# Amino acid replacements in a nanobody designed against an AbiEi-domain regulator

The target is an alphaproteobacterial transcriptional regulator with the AbiEi antitoxin domain of a type IV toxin-antitoxin system.

Target sequence: MFTDPKLGVIEGKNSGLPWDWGLTMSTPERAILEAMDELPHHESFHTLDMVFESLTTLRPRLISDLLQACQKIKVKRLFFVFADRHDHPWRKRIDPQAFNLGSGDRALIQGGKIHPRYRIMVPEEFVKPEAEHGA

Starting nanobody, numbered sequentially along the chain: QVQLVESGGGLVQAGGSLRLSCAASGSFLILYGVGWYRQAPGKQRELVAAIYGVSRTKYADSVKGRFTLSRDNAKNTVYLQMNSLKPEDTAVYYCNVEQEEDYWGQGTQVTVSS

All structures and binding effects here are a prediction model's presumably reasonable guesses, and none has been measured.

(1) The first mutant carries p.Phe28Arg and p.Leu31Pro in CDR1, where Phe28 rests on the target's Met50, Val51 and Ser54, and Leu31 on its Val51 and Leu55. It is predicted to bind far worse than the starting design, which remains the parent sequence. No reliable binding position emerges. A charge against this largely nonpolar patch or a proline constraining the loop could be responsible.

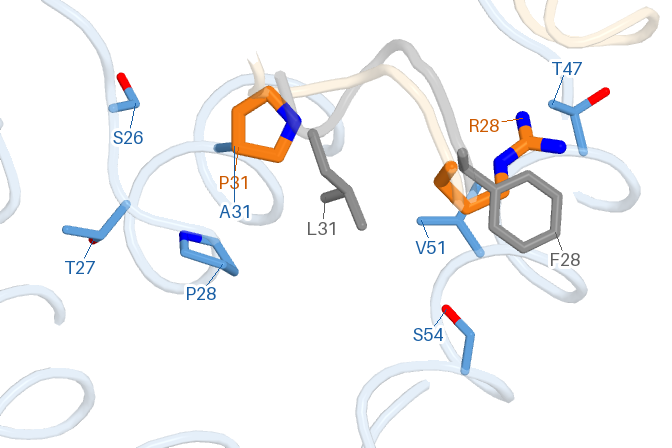
Replacements p.Phe28Arg and p.Leu31Pro, laid onto the parent's pose near target Pro28, Val51 and Ser54, with old side chains gray, new ones orange and target residues blue. The close-ups each come from a single predicted structure, whose polar contacts are dashed; only those that persist from model to model count as bonds in the text.

(2) Here p.Tyr52Leu alters a CDR2 residue lying against target Thr24 and Met25, and p.Asn96Val a CDR3 residue without lasting target contact. The mutant outperforms by a wide margin in silico and becomes the parent sequence. Leu52 contacts target Leu23 and Met25 and forms a backbone-to-backbone hydrogen bond with Ser26, while Val96 stays clear of the target. Binder Tyr32 now reaches target Pro28, and binder Val54 gains Ala31 and a backbone hydrogen bond to Glu34. Leucine may let CDR2 settle closer, although Val96 could contribute indirectly.

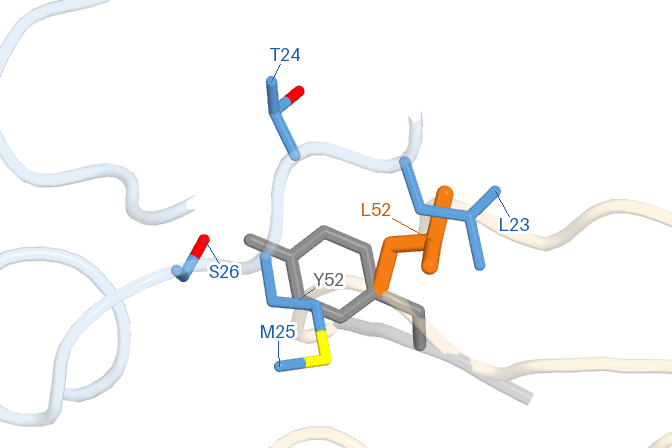
Replacement p.Tyr52Leu beside target Leu23, Thr24, Met25 and Ser26.

(3) Val54 of CDR2, changed by p.Val54Gln, sits against the target's helical Ala31, Glu34, Ala35 and Glu38. Predicted binding is worse, so valine stays. Glutamine loses Ala31 and the backbone bond to Glu34, and binder Leu52 loses its bond to Ser26. A long polar side chain probably fits this helix less snugly.

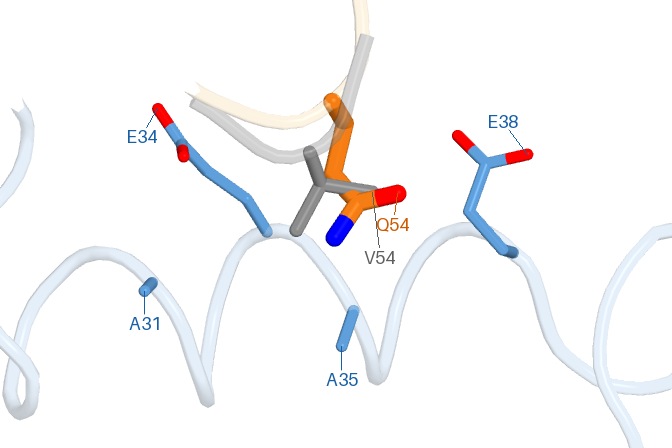
Replacement p.Val54Gln beside target Ala31, Glu34, Ala35 and Glu38.

(4) The replacement p.Ala50Met enlarges a CDR2 residue that only grazes target Leu23. This mutant underperforms heavily in silico and is discarded. Methionine finds no stable contact, and binder Val54 leaves target Ala31. These small changes hardly explain the drop, though the extra bulk may disturb the nanobody itself.

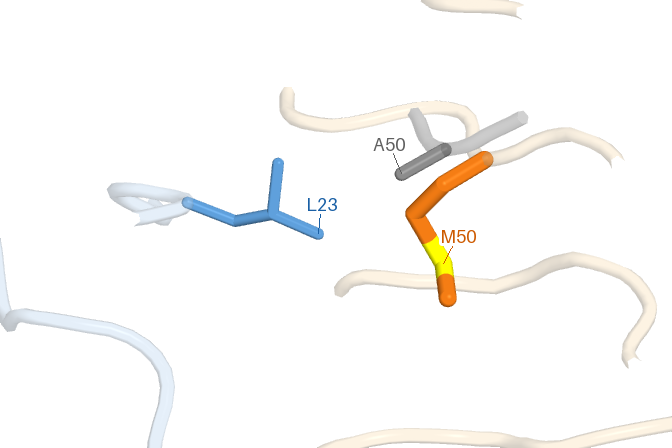
Replacement p.Ala50Met near target Leu23.

(5) In CDR1, p.Phe28Gly removes the ring lying on target Met50, Val51 and Ser54, while p.Tyr32Trp enlarges the one on target Pro28. The pair is predicted to bind much worse and is not kept. The complex cannot be modelled with confidence, perhaps because a hydrophobic anchor is missing or because tryptophan crowds the site.

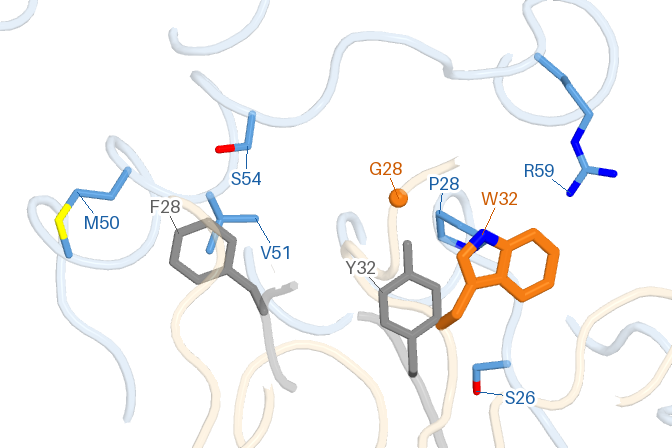
Replacements p.Phe28Gly and p.Tyr32Trp near target Pro28, Met50, Val51 and Ser54.

(6) With p.Arg56Met, CDR2 gives up an arginine that hydrogen-bonds to target Ser26 and the Thr24 backbone, close to the like-charged target Arg30. The mutant underperforms in silico, and arginine is retained. Methionine merely brushes Thr24, while binder Leu52 and Val54 both lose their backbone bonds. Arginine's hydrogen bonding seems to steady the loop, outweighing any repulsion.

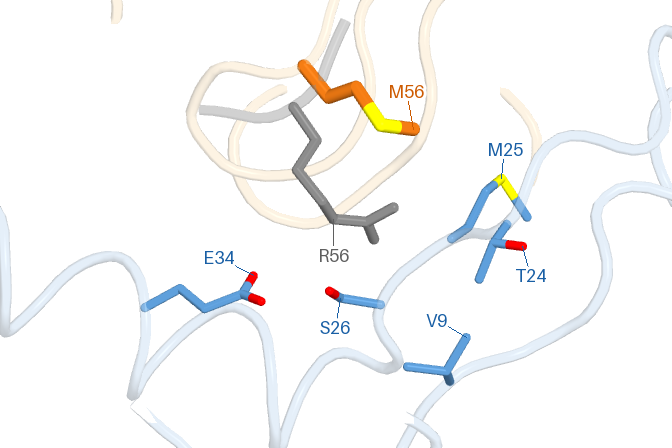
Replacement p.Arg56Met near target Thr24, Met25 and Ser26.

(7) The single replacement p.Phe28Trp enlarges the CDR1 ring on target Met50, Val51 and Ser54. This mutant is predicted to bind better and becomes the parent sequence. Trp28 keeps Met50 and Val51 but not Ser54, and binder Arg56 loses both its Ser26 bond and its proximity to target Arg30. The broader ring plausibly covers the hydrophobic helix surface more fully.

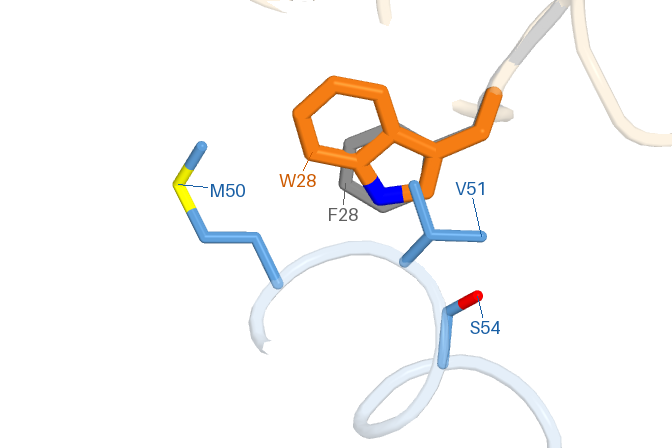
Replacement p.Phe28Trp beside target Met50, Val51 and Ser54.

(8) Gly33 of CDR1, barely in contact with target Met25, receives a side chain through p.Gly33Asn. In silico the mutant underperforms, leaving the parent sequence unchanged. Asn33 hydrogen-bonds to the target's Thr24 backbone, and binder Tyr37 reaches Pro18. However, binder Leu31 loses Leu55, and Leu52 loses Met25 and its Ser26 bond. Making room for asparagine apparently displaces more valuable contacts.

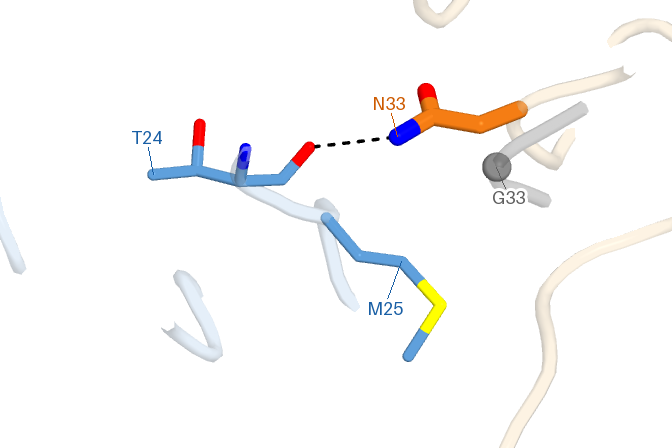
Replacement p.Gly33Asn beside target Thr24 and Met25.

(9) This mutant combines p.Lys58Trp in CDR2 with p.Glu98Trp in CDR3. Lys58 lies against target Trp21, while Glu98 touches target Met25 and hydrogen-bonds to the Lys13 backbone. Together they outperform in silico, and both enter the parent sequence. Trp58 contacts target Trp21 and Leu23, and Trp98 keeps Met25 without the hydrogen bond. Aromatic rings likely suit these nonpolar partners better than charged groups do, but neither replacement is tested alone.

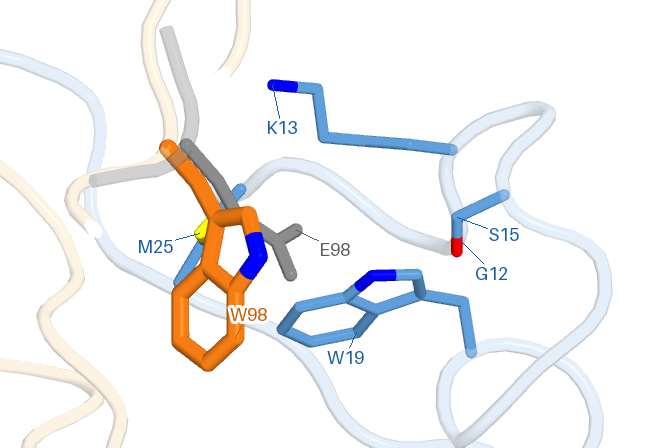
Replacement p.Glu98Trp near target Lys13, Trp19 and Met25.

(10) In CDR1, p.Trp28Leu shrinks the residue on target Met50 and Val51, and p.Ile30Tyr enlarges another on Val51. The mutant is predicted to bind worse and is set aside. Tyr30 spreads over target Ala35, Glu43, Thr47, Leu48 and Val51, hydrogen-bonding to Glu43, and binder Leu31 and Asn73 also gain contacts. Yet Leu28 loses Met50, and binder Val54 loses Glu38. The missing ring may cost more than the additions provide, or tyrosine may strain the fit.

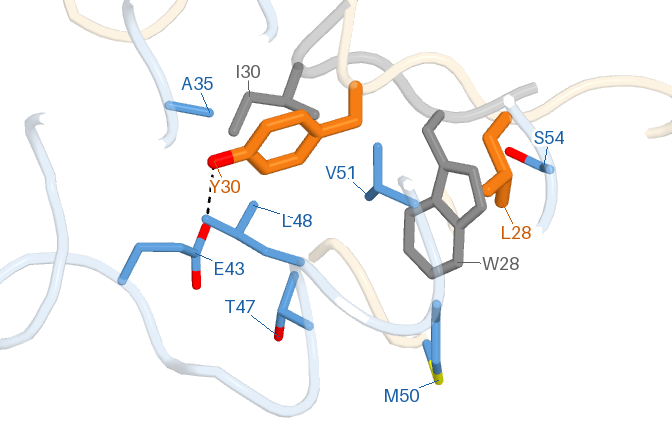
Replacements p.Trp28Leu and p.Ile30Tyr near target Glu43, Thr47, Met50 and Val51.

(11) The replacement p.Gly53Ser affects a CDR2 residue that skims target Ser26 and Glu34. Predicted binding is essentially unchanged, and the parent sequence keeps glycine. Serine makes the same faint contacts, though binder Val54 loses Ala31 and its bond to Glu34. A small side chain seems tolerable here.

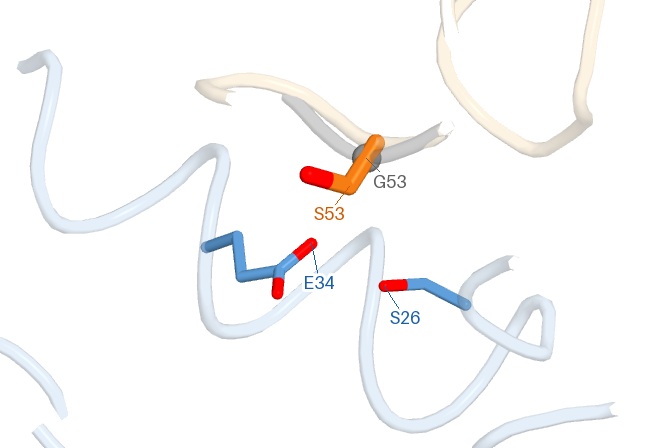
Replacement p.Gly53Ser near target Ser26 and Glu34.

(12) Asp102 in CDR3 has only marginal contact with target Lys13 before p.Asp102Gly removes its side chain. The mutant underperforms in silico and is dropped. Glycine has no persistent contact, although binder Trp104 gains target Leu17. The contacts explain little, but weaker attraction to the lysine or a floppier loop may matter.

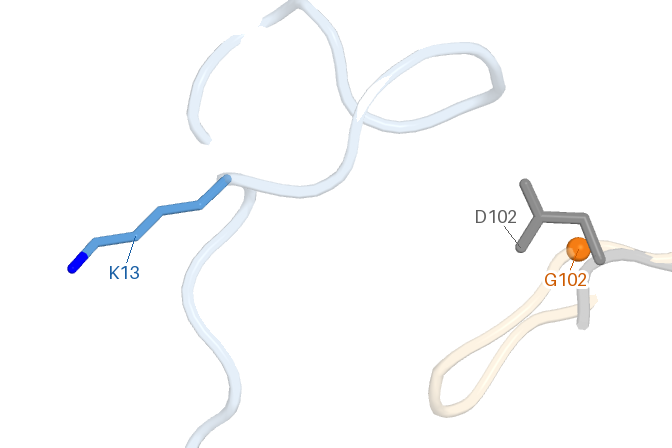
Replacement p.Asp102Gly near target Lys13.

(13) Here p.Tyr32Phe removes the hydroxyl from the CDR1 ring on target Pro28, and p.Gly53Arg lengthens the CDR2 residue skimming Ser26 and Glu34. Binding is predicted to be far worse, so neither is kept. Phe32 still touches Pro28, and Arg53 contacts target Ala31 and forms a salt bridge with Glu34. The nanobody shifts, however: its Ile30 and Leu31 trade Val51 and Leu55 for other partners, and Leu52 loses its Ser26 bond. Arginine's bulk is a plausible but unproven cause.

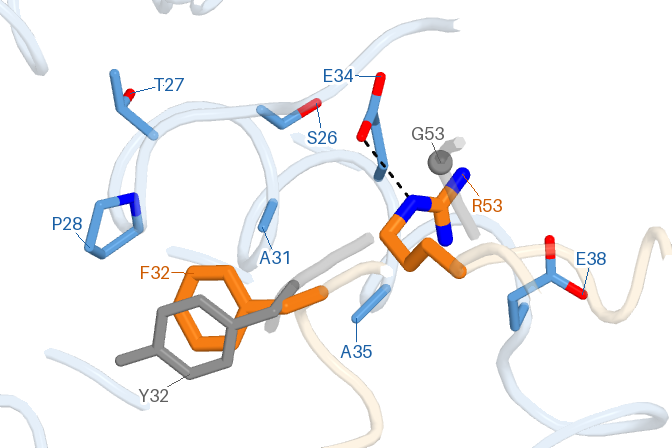
Replacements p.Tyr32Phe and p.Gly53Arg near target Pro28, Ala31 and Glu34.

(14) The CDR2 replacements p.Leu52Tyr and p.Gly53Lys are adjacent. Leu52 contacts target Leu23 and Met25 and bonds to the Ser26 backbone, while Gly53 lightly touches Ser26 and Glu34. This mutant underperforms in silico and is not carried forward. Tyr52 keeps the nonpolar contacts without the bond, and Lys53 hydrogen-bonds to target Thr24. Binder Val54 loses its bond to Glu34, and Arg56 its bond to the Thr24 backbone. Either larger residue could be unseating the loop.

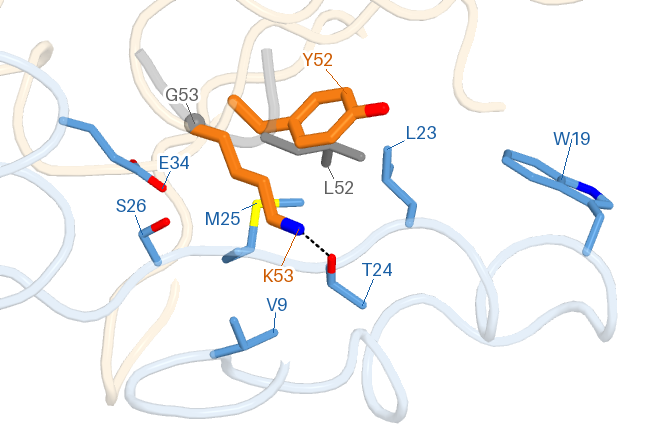
Replacements p.Leu52Tyr and p.Gly53Lys near target Leu23, Thr24, Met25 and Ser26.

(15) The replacement p.Leu52Ile, at the CDR2 contact with target Leu23, Met25 and Ser26, accompanies p.Asp102Tyr, at the faint CDR3 contact with Lys13. The mutant is predicted to bind much worse, and the parent sequence stands. Ile52 retains only Leu23, and binder Arg56 loses its bond to the Thr24 backbone, while binder Tyr102 and Tyr37 reach target Pro18 and Leu17, respectively. Branching near the backbone may hinder residue 52, though losing Asp102 could also contribute.

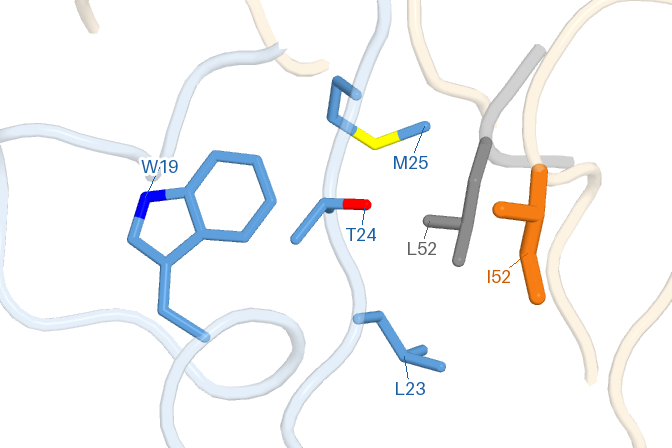
Replacement p.Leu52Ile near target Leu23, Thr24 and Met25.

(16) Two aspartates enter through p.Leu31Asp, where CDR1 meets target Val51 and Leu55, and p.Trp98Asp, where CDR3 meets Met25. The mutant underperforms severely in silico and is discarded. No dependable complex is predicted, probably because charged carboxylates are costly to bury against nonpolar residues. The replacements' separate effects are unknown.

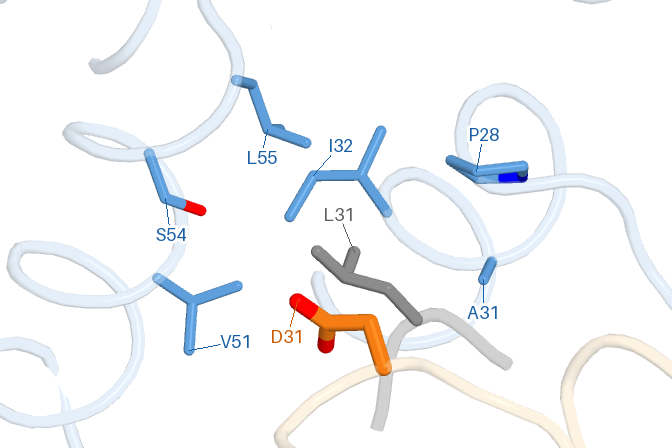
Replacement p.Leu31Asp, laid onto the parent's pose near target Val51, Ser54 and Leu55.

(17) On its own, p.Leu52Val shortens the CDR2 residue that contacts target Leu23 and Met25 and bonds to Ser26. Predicted binding is worse, and leucine remains. Valine keeps only Met25, suggesting that leucine's length and shape are needed to reach both side chains while positioning the backbone.

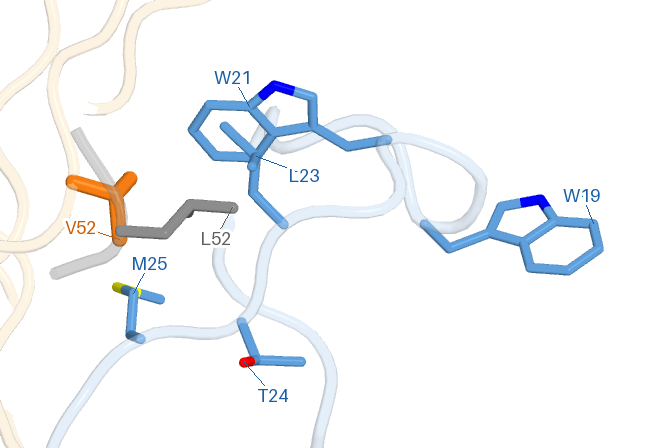
Replacement p.Leu52Val near target Leu23, Thr24 and Met25.

The best design overall is mutant 9, which carries p.Phe28Trp, p.Tyr52Leu, p.Lys58Trp, p.Asn96Val and p.Glu98Trp. Its interface is confidently modelled, and it is predicted to bind far better than the starting nanobody.

Final sequence: QVQLVESGGGLVQAGGSLRLSCAASGSWLILYGVGWYRQAPGKQRELVAAILGVSRTWYADSVKGRFTLSRDNAKNTVYLQMNSLKPEDTAVYYCVVWQEEDYWGQGTQVTVSS

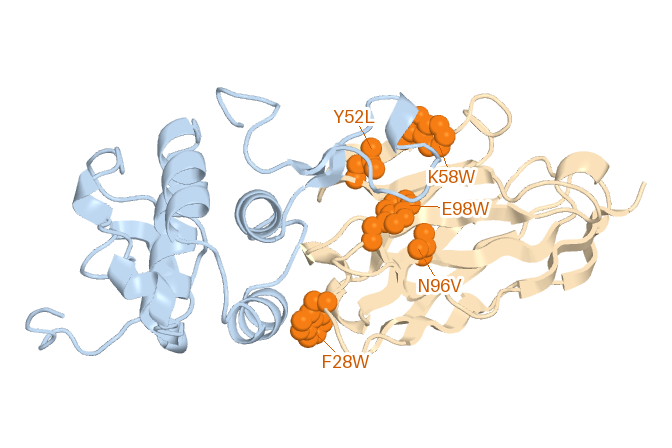
The final complex, with the target pale blue, the binder pale orange and side chains differing from the start as orange spheres.

For this target, the predictions favor hydrophobic coverage of two patches. On target Met50, Val51 and Leu55, they favor a large aromatic residue at binder position 28, preferably tryptophan, alongside Ile30 and Leu31, with Tyr32 on the target's Pro28. On target Trp21, Leu23 and Met25, they favor leucine at binder position 52 and, as a pair, tryptophans at 58 and 98. CDR2 appears to be held by hydrogen bonds from the Leu52 backbone to target Ser26, from Arg56 to Thr24, and from the backbone of the compact Val54 to Glu34. Binder positions 33, 50 and 53 seem best kept small, and Asp102 is worth retaining. The predictions disfavor short charged side chains on the nonpolar patches, less hydrophobic cover from CDR1, and bulky additions that gain a hydrogen bond or salt bridge while displacing established contacts.